Side-chain changes in a minibinder directed at a bacterial DNA methyltransferase

The target was methylated-DNA--[protein]-cysteine S-methyltransferase from Pseudomonadota, a member of a family that repairs alkylated DNA by transferring the alkyl group to one of its own cysteines.

Target sequence: MSGAKKAGDDPVARWLDAYFHGRWLPLPPLAAARSPFQQRLRAFLWRIPPGATCTYGQLATRMNSAPRAVGQALRANPLPVLVPCHRVVAADGLGGFAAPGHWKRALLAWERRFR

Starting sequence of the 80-residue minibinder: SEVEERFLEKFAKVMSRYARKIFKITRRFAEREEEDDDDDDDDEEEREARREIDRLLRLLDKEIKRLEKAFEKEEKAARQ

The two are predicted to dock like this:
């Protein structure tokens, strides 16, 4: 058994490699969410397919919460890409509550090229 | 196009590198919390991890912005 293997043995690295070649593998095991609210957030986010979006208001309604609380939880996401916070957008498409970063917009555009 | 393919390759490498760095921070924090149950150090470690993740996300955003600008410039030149 080799003790020097890196990326090939790491299921997260393998998942990310596939993602950036347009292949949507099942998620690898991830660290547990810090709270029931975060766990529910992840569950809803994972139902949004690559390239599709949901608004902050829609997600907040589904979670019986408010858009600002959802937005704060999304900004605190400790697992970008794996937990797809970039698929949640403002209703007007202009960034709304807080303008999305360039990396979030680029991820969504990336996904739309491969779906 | 060749310009677009180069941009996509660079974007994928940068984004994957940052996603892996952030994942490692999150994993380390989760592992340490399991060993140390109920002390105030867990809250401070969580805040430190969040600050580092935020720093990495700001750096990522700057790199992606730079790549987008370079791509736009190369595409414009290729059309002329």
């Amino acid at each position: 058994m080799s003790g020097a293997k890196k990326a090939g043995d790491d299921p997260v690295a393998r998942w990310l490699d596939a993602y950036f070649h347009g292949r949507w593998l099942p998620l690898p095991p991830l660290a547990a969410a810090r709270s029931p609210f975060q766990q529910r957030l992840r569950a809803f986010l994972w139902r949004i397919p690559p390239g599709a979006t949901c608004t902050y208001g829609q997600l907040a309604t589904r979670m019986n919460s408010a858009p600002r609380a959802v937005g704060q939880a999304l900004r605190a996401n400790p697992l970008p890409v794996l937990v797809p916070c970039h698929r949640v957008v403002a209703a007007d498409g202009l960034g709304g509550f807080a303008a999305p970063g360039h990396w979030k917009r680029a991820l969504l555009a990336w996904e739309r090229r491969f779906r | 196009s060749e310009v677009e393919e180069r941009f996509l390759e660079k974007f994928a490498k940068v984004m994957s590198r940052y996603a892996r760095k952030i994942f490692k921070i999150t994993r380390r924090f989760a592992e340490r919390e399991e060993e140390d149950d109920d002390d105030d150090d867990d809250d401070e470690e969580e805040r430190e991890a969040r600050r580092e993740i935020d720093r990495l996300l700001r750096l990522l955003d700057k790199e992606i912005k730079r790549l987008e600008k370079a791509f736009e410039k190369e595409e414009k030149a290729a059309r002329q």

The site on the target comprised a helix bearing V12, A13, L16 and F20, a loop running through P78, L79, P80 and V81, and a helix bearing H102, W103, L107 and W110. The charged target residues D10, R34 and R113 lay at its margins. The binder addressed this surface with two helices, and each design was made from the running best, initially the starting sequence. All structures and binding effects described here, however plausible, were computed and not measured.

1. E4K and E33D together were predicted to leave the binder about as potent as the running best. On the binder's first helix, E4 had formed a salt bridge with target R113, and E33 another with target R34. K4 made no stable contact, and the shorter D33 only grazed R34. The neighbouring binder residue E5 took over the pairing with R113, which may have cushioned the charge reversal. Neither change was kept.

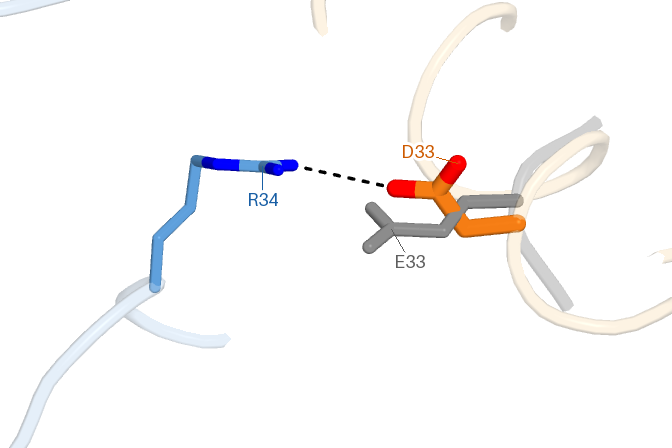
The E33D change beside target R34, with the old side chain in gray, the new one in orange and the target in blue. Throughout, dashed lines are the polar contacts of just the one model drawn; the text goes by what most predictions agree on, which may be fewer bonds.

2. E33Q had an essentially neutral influence on predicted binding. Glutamine retained the length of glutamate without its charge, and the salt bridge to target R34 dwindled to a marginal contact. As in design 1, this ion pair appeared dispensable, and the running best stood.

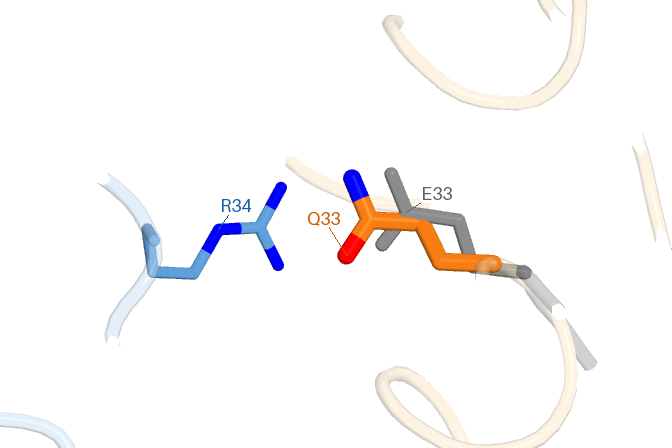
The E33Q change, shown with target R34.

3. L57V, when placed in the running best, shifted predicted binding strongly for the worse. On the binder's second helix, L57 had rested against target W103, whereas valine made no lasting contact with the target. Being one carbon shorter, it probably could not reach the indole ring, and its β-branching is also less suited to a helix. The change was discarded.

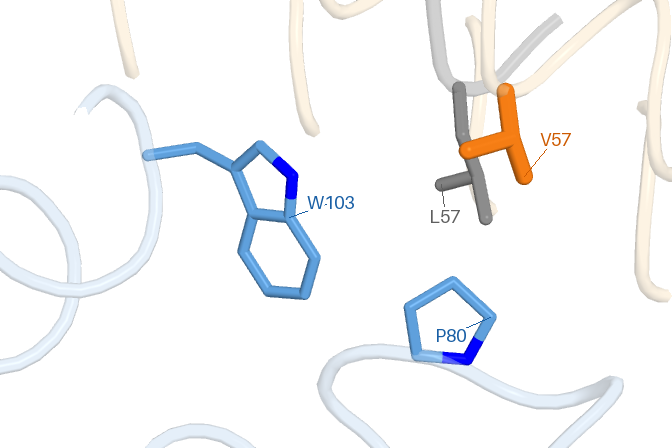
The L57V change, shown with target P80 and W103.

4. With R20Y installed, the design was predicted to be a superior binder. On the first helix, R20 had lain against target A13 alone. Tyrosine spread across target D10, V12, A13 and L16 and formed a hydrogen bond to D10. Nearby, binder A19 gained contact with target V81, and binder F23 with target L82. A rigid ring with a polar tip plausibly suited this nonpolar patch and its acidic edge better than a flexible cation did. This design became the running best, and Y20 was carried forward.

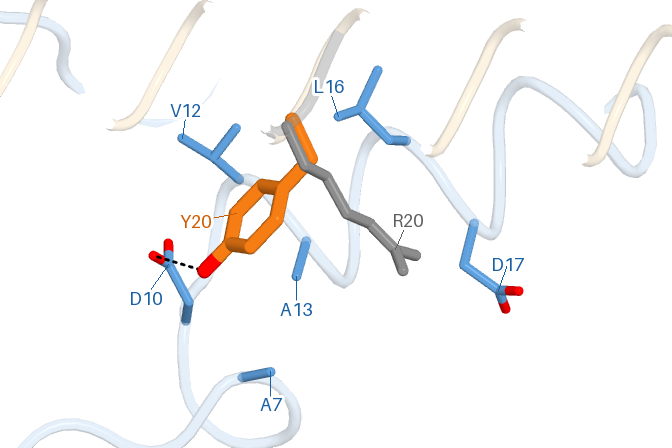
The R20Y change, shown with target A7, D10, V12, A13, L16 and D17.

5. The binder bearing D43K was expected to adhere to the target about as well as the running best. Position 43, on the second helix, made no persistent target contact as either aspartate or lysine, which probably explained its indifference to a reversal of charge. The change was not adopted.

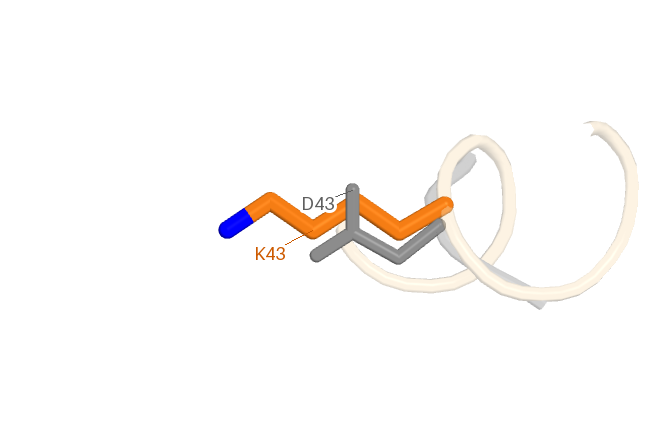
The D43K change, with no target residue near enough to be drawn.

6. The modelled complex with the binder bearing L57Y and E68L was about as tight as that with the running best. Y57 preserved the contact with target W103, extended to target A76, N77 and P80, and hydrogen-bonded to the N77 backbone. Farther along the second helix, L68 exchanged a hydrogen bond to target H102 for simple packing. Binder Y20 and R50 lost their respective contacts with target V12 and A76. Position 57 thus seemed to accept a larger residue, although gains and losses may have cancelled. Neither change was retained.

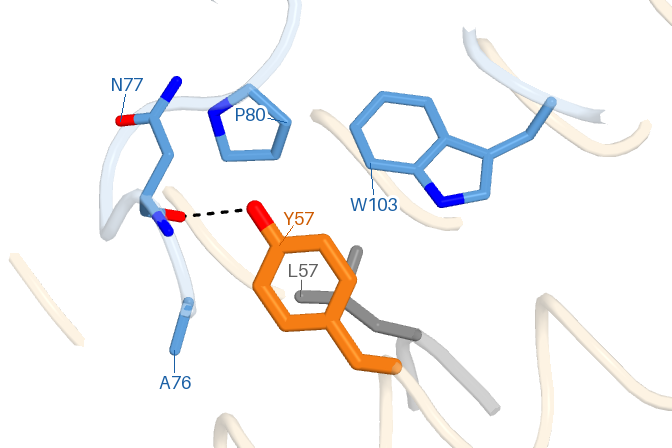
The L57Y change, shown with target A76, N77, P80 and W103.

7. D61L was predicted to render the binder far less potent than the running best. From the second helix, D61 had lain against target G101, H102 and W103 and hydrogen-bonded to the backbone of the latter two. Leucine merely touched H102, and the distant hydrogen bond from binder T26 to the target P78 backbone also disappeared. A carboxylate is well suited to the exposed backbone amides at the start of a helix, and leucine probably left these without a partner. The change was rejected.

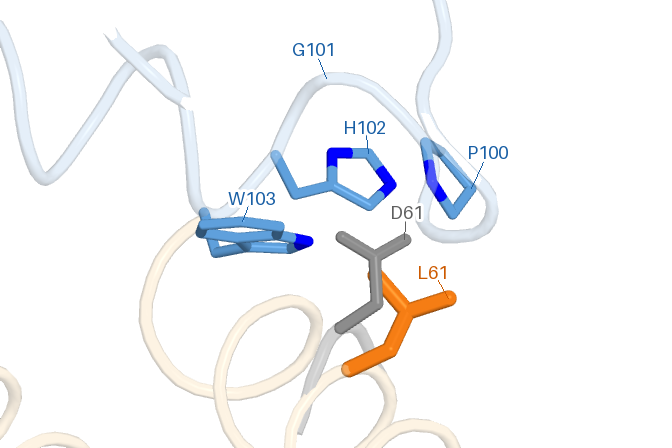
The D61L change, shown with target P100, G101, H102 and W103.

8. L60I and D61E together neither favored nor disfavored predicted binding appreciably. I60 sat against target W103 as leucine had. E61 maintained the backbone hydrogen bonds to target H102 and W103 and formed a further bond to H102. Set beside design 7, this suggested that the carboxylate mattered more than the exact length of the side chain. The running best was unchanged.

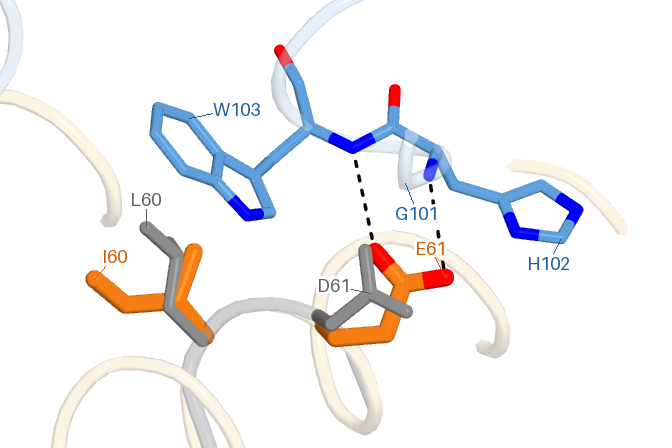
The D61E and L60I changes, shown with target G101, H102 and W103.

9. F23L caused a large unfavorable shift in computed binding. On the first helix, F23 had been seated against target V12, L79 and L82. Leucine still reached V12 and L79 but not L82, while binder A19 lost its contact with target V81 and binder Y20 its packing against target D10. The smaller side chain probably underfilled this hydrophobic recess and unsettled its neighbours. Phenylalanine was retained.

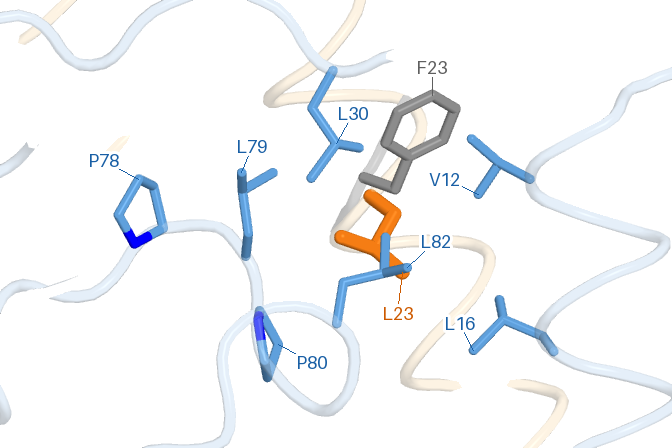
The F23L change, shown with nearby target residues including V12, L79 and L82.

10. With E46L installed, the design was predicted to be a greatly inferior binder. In the running best, E46 of the second helix both lay against target R34 and formed a salt bridge with it. Leucine kept the contact without the charge pairing, and binder F29 lost its contact with R34. Given the tolerance at binder position 33, E46 appeared to be the more important acidic partner of this arginine, perhaps holding it in place against F29. The change was dropped.

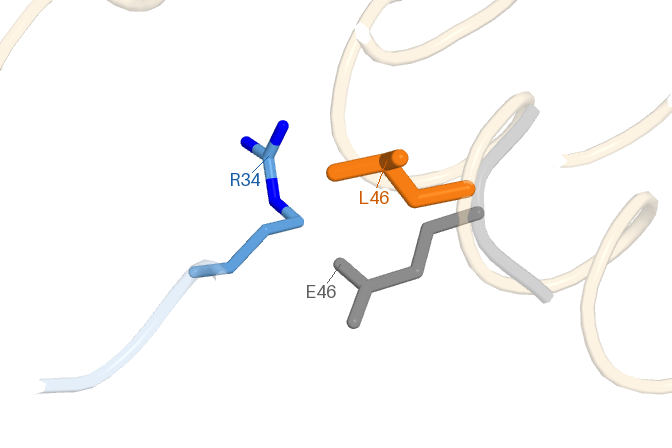
The E46L change, shown with target R34.

11. The binder bearing A12D and L57Y was expected to hold the target far more weakly than the running best. On the first helix, A12 had been tucked against target F20. Aspartate remained there and hydrogen-bonded to target W110, while Y57 again contacted target P80, W103 and the N77 backbone. Binder F29 lost contact with target R34. Because L57Y had been tolerated in design 6, the cost of placing a charge between aromatic rings was the likelier cause, although A12D was never examined alone. Neither change was kept.

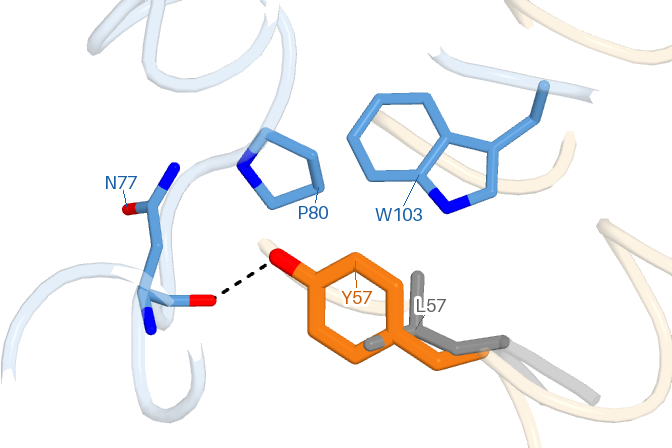
The L57Y change, shown with target N77, P80 and W103.

12. The complex formed with the binder bearing L8F and S16F was predicted to be tighter than that with the running best. Both positions lay on the first helix. F8 kept the contacts of leucine with target W110 and R113 and added target A109. Binder S16 had touched only target F20, whereas F16 also covered target L16 and D17. The larger rings probably buried more nonpolar surface, but their separate contributions could not be resolved. This design became the running best, carrying F8, F16 and Y20 forward.

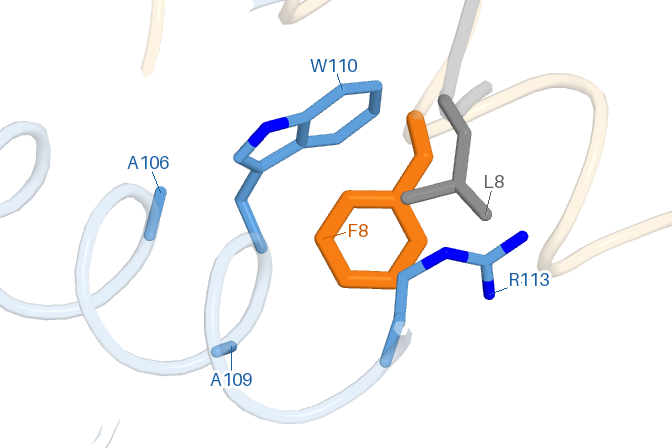
The L8F change, shown with target A106, A109, W110 and R113.

13. A12N and K65Q together were predicted to leave potency about equal to that of the running best. Like alanine, N12 lay against target F20 and W110, and it added a hydrogen bond to the F20 backbone, although binder F11 lost contact with W110. On the second helix, Q65 leaned on target H102 as lysine had, suggesting that a positive charge was unnecessary there. The pair was not adopted.

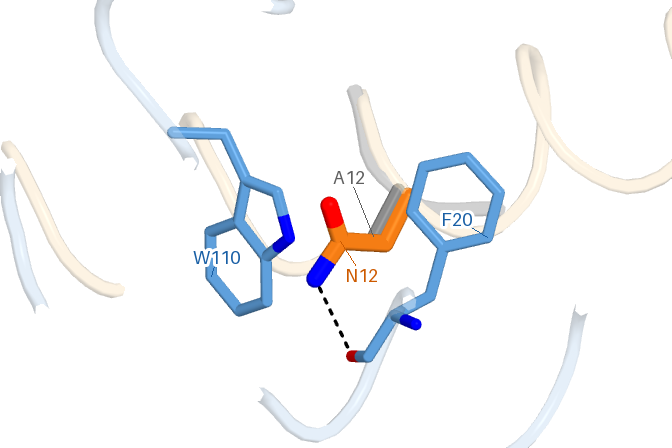
The A12N change, shown with target F20 and W110.

14. I64V combined with K65Q had little influence on modelled binding. On the second helix, V64 still met target H102 and W103, and Q65 still met H102. Binder F11 and M15 lost their respective contacts with target W110 and L107, without evident cost. The running best remained in place.

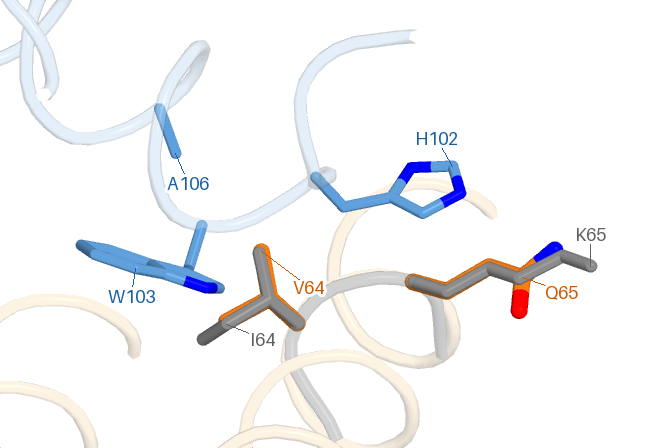
The I64V and K65Q changes, shown with target H102, W103 and A106.

15. D37G, when placed in the running best, left predicted binding about where it was. The position lay in the loop between the binder's helices, and neither residue engaged the target in any sustained way. The added flexibility of glycine was apparently tolerated, and the change was not kept.

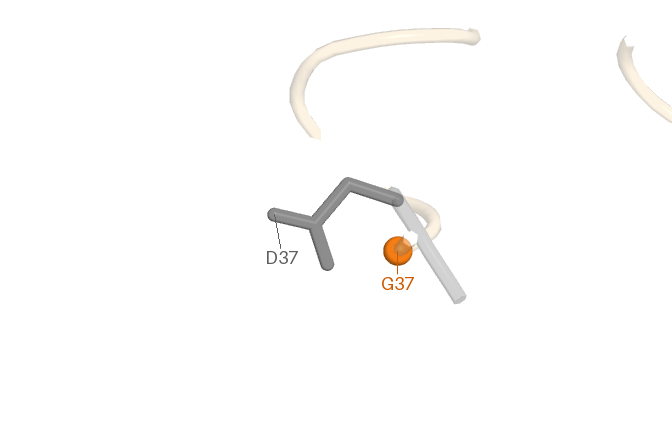
The D37G change, with no target residue within drawing range.

16. With I64V installed alone, the design was predicted to be a roughly equivalent binder. Valine again preserved the contacts with target H102 and W103, while binder F11 lost that with target W110. Shortening was probably harmless here because the side chain still reached W103, as valine at binder position 57 had not. Isoleucine was retained.

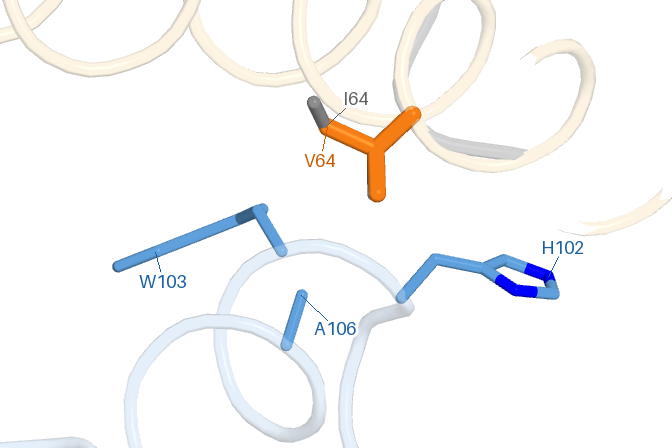
The I64V change, shown with target H102, W103 and A106.

17. The binder bearing A12N alone was expected to bind about as well as the running best. The pattern of design 13 recurred, with packing against target F20 and W110, a hydrogen bond to the F20 backbone, and loss of the contact between binder F11 and W110. Tolerance of this neutral amide supported charge as the difficulty in design 11, although the backgrounds differed. The change was not carried forward.

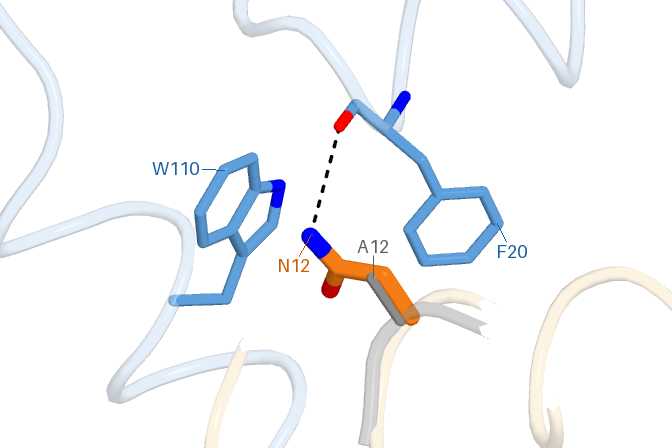
The A12N change, shown with target F20 and W110.

18. The modelled complex with the binder bearing F23Y was about as tight as that with the running best. Tyrosine preserved the contacts with target V12, L79 and L82, and binder Y20 additionally touched target A7. Together with design 9, this implied that the recess called for the bulk of an aromatic ring, with no clear benefit from a hydroxyl. Phenylalanine stayed.

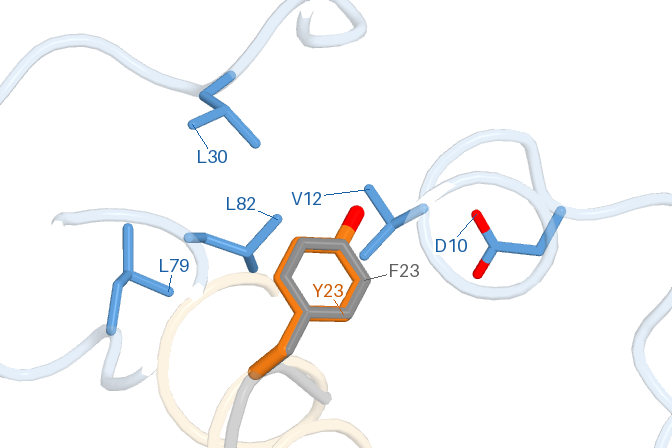
The F23Y change, shown with target D10, V12, L30, L79 and L82.

19. R50M and R66Q together were predicted to make the binder neither more nor less potent than the running best. On the second helix, R50 had lain against target A76 and hydrogen-bonded to its backbone, whereas methionine only brushed target A76 and P78. Binder position 66 had no stable target contact before or after. The hydrogen bond therefore seemed to contribute little, and neither change was kept.

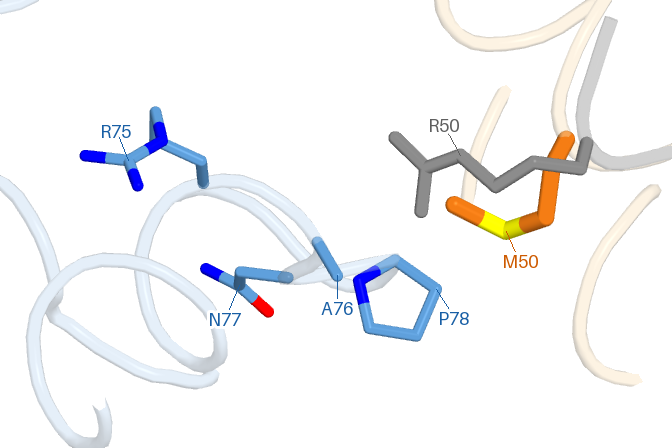
The R50M change, shown with target R75, A76, N77 and P78.

The best design overall was design 12, which differed from the start by L8F, S16F and R20Y. It was predicted to bind far better than the starting sequence, and its interface was modelled with confidence.

Final sequence: SEVEERFFEKFAKVMFRYAYKIFKITRRFAEREEEDDDDDDDDEEEREARREIDRLLRLLDKEIKRLEKAFEKEEKAARQ

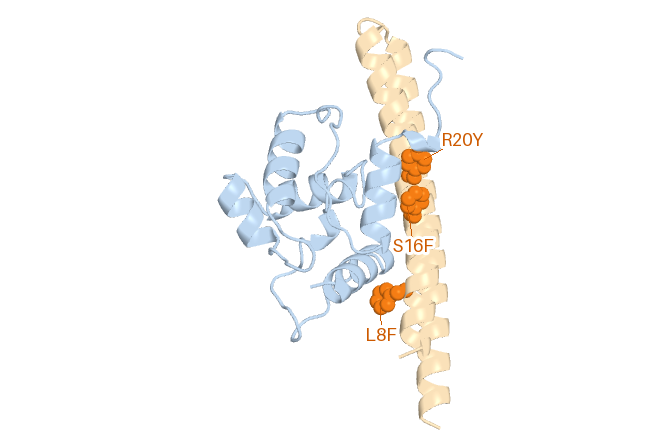
The whole final complex, with the target in pale blue, the binder in pale orange and the side chains that differ from the start as orange spheres.

For this target, the predictions favored a first binder helix rich in aromatic residues. Tyrosine at position 20 suited target D10, A13 and L16, and phenylalanine or tyrosine at 23 suited target V12, L79 and L82. Phenylalanines at 8 and 16, assessed only as a pair, covered target W110 and F20. Binder F11, M15 and T26 also lay in the interface but were never varied. On the second helix, the predictions favored a side chain at 57 long enough to reach target W103, a carboxylate at 61 for the backbone of target H102 and W103, and glutamate at 46 opposite target R34. The substitutions made at binder positions 4, 33, 37, 43, 50, 60, 64, 65, 66 and 68 were tolerated, several only in pairs, but offered no predicted gain. The predictions argued against shrinking binder residue 23 or 57, against replacing the acid at 46 or 61 with a hydrophobic residue and, less certainly, against a negative charge at 12.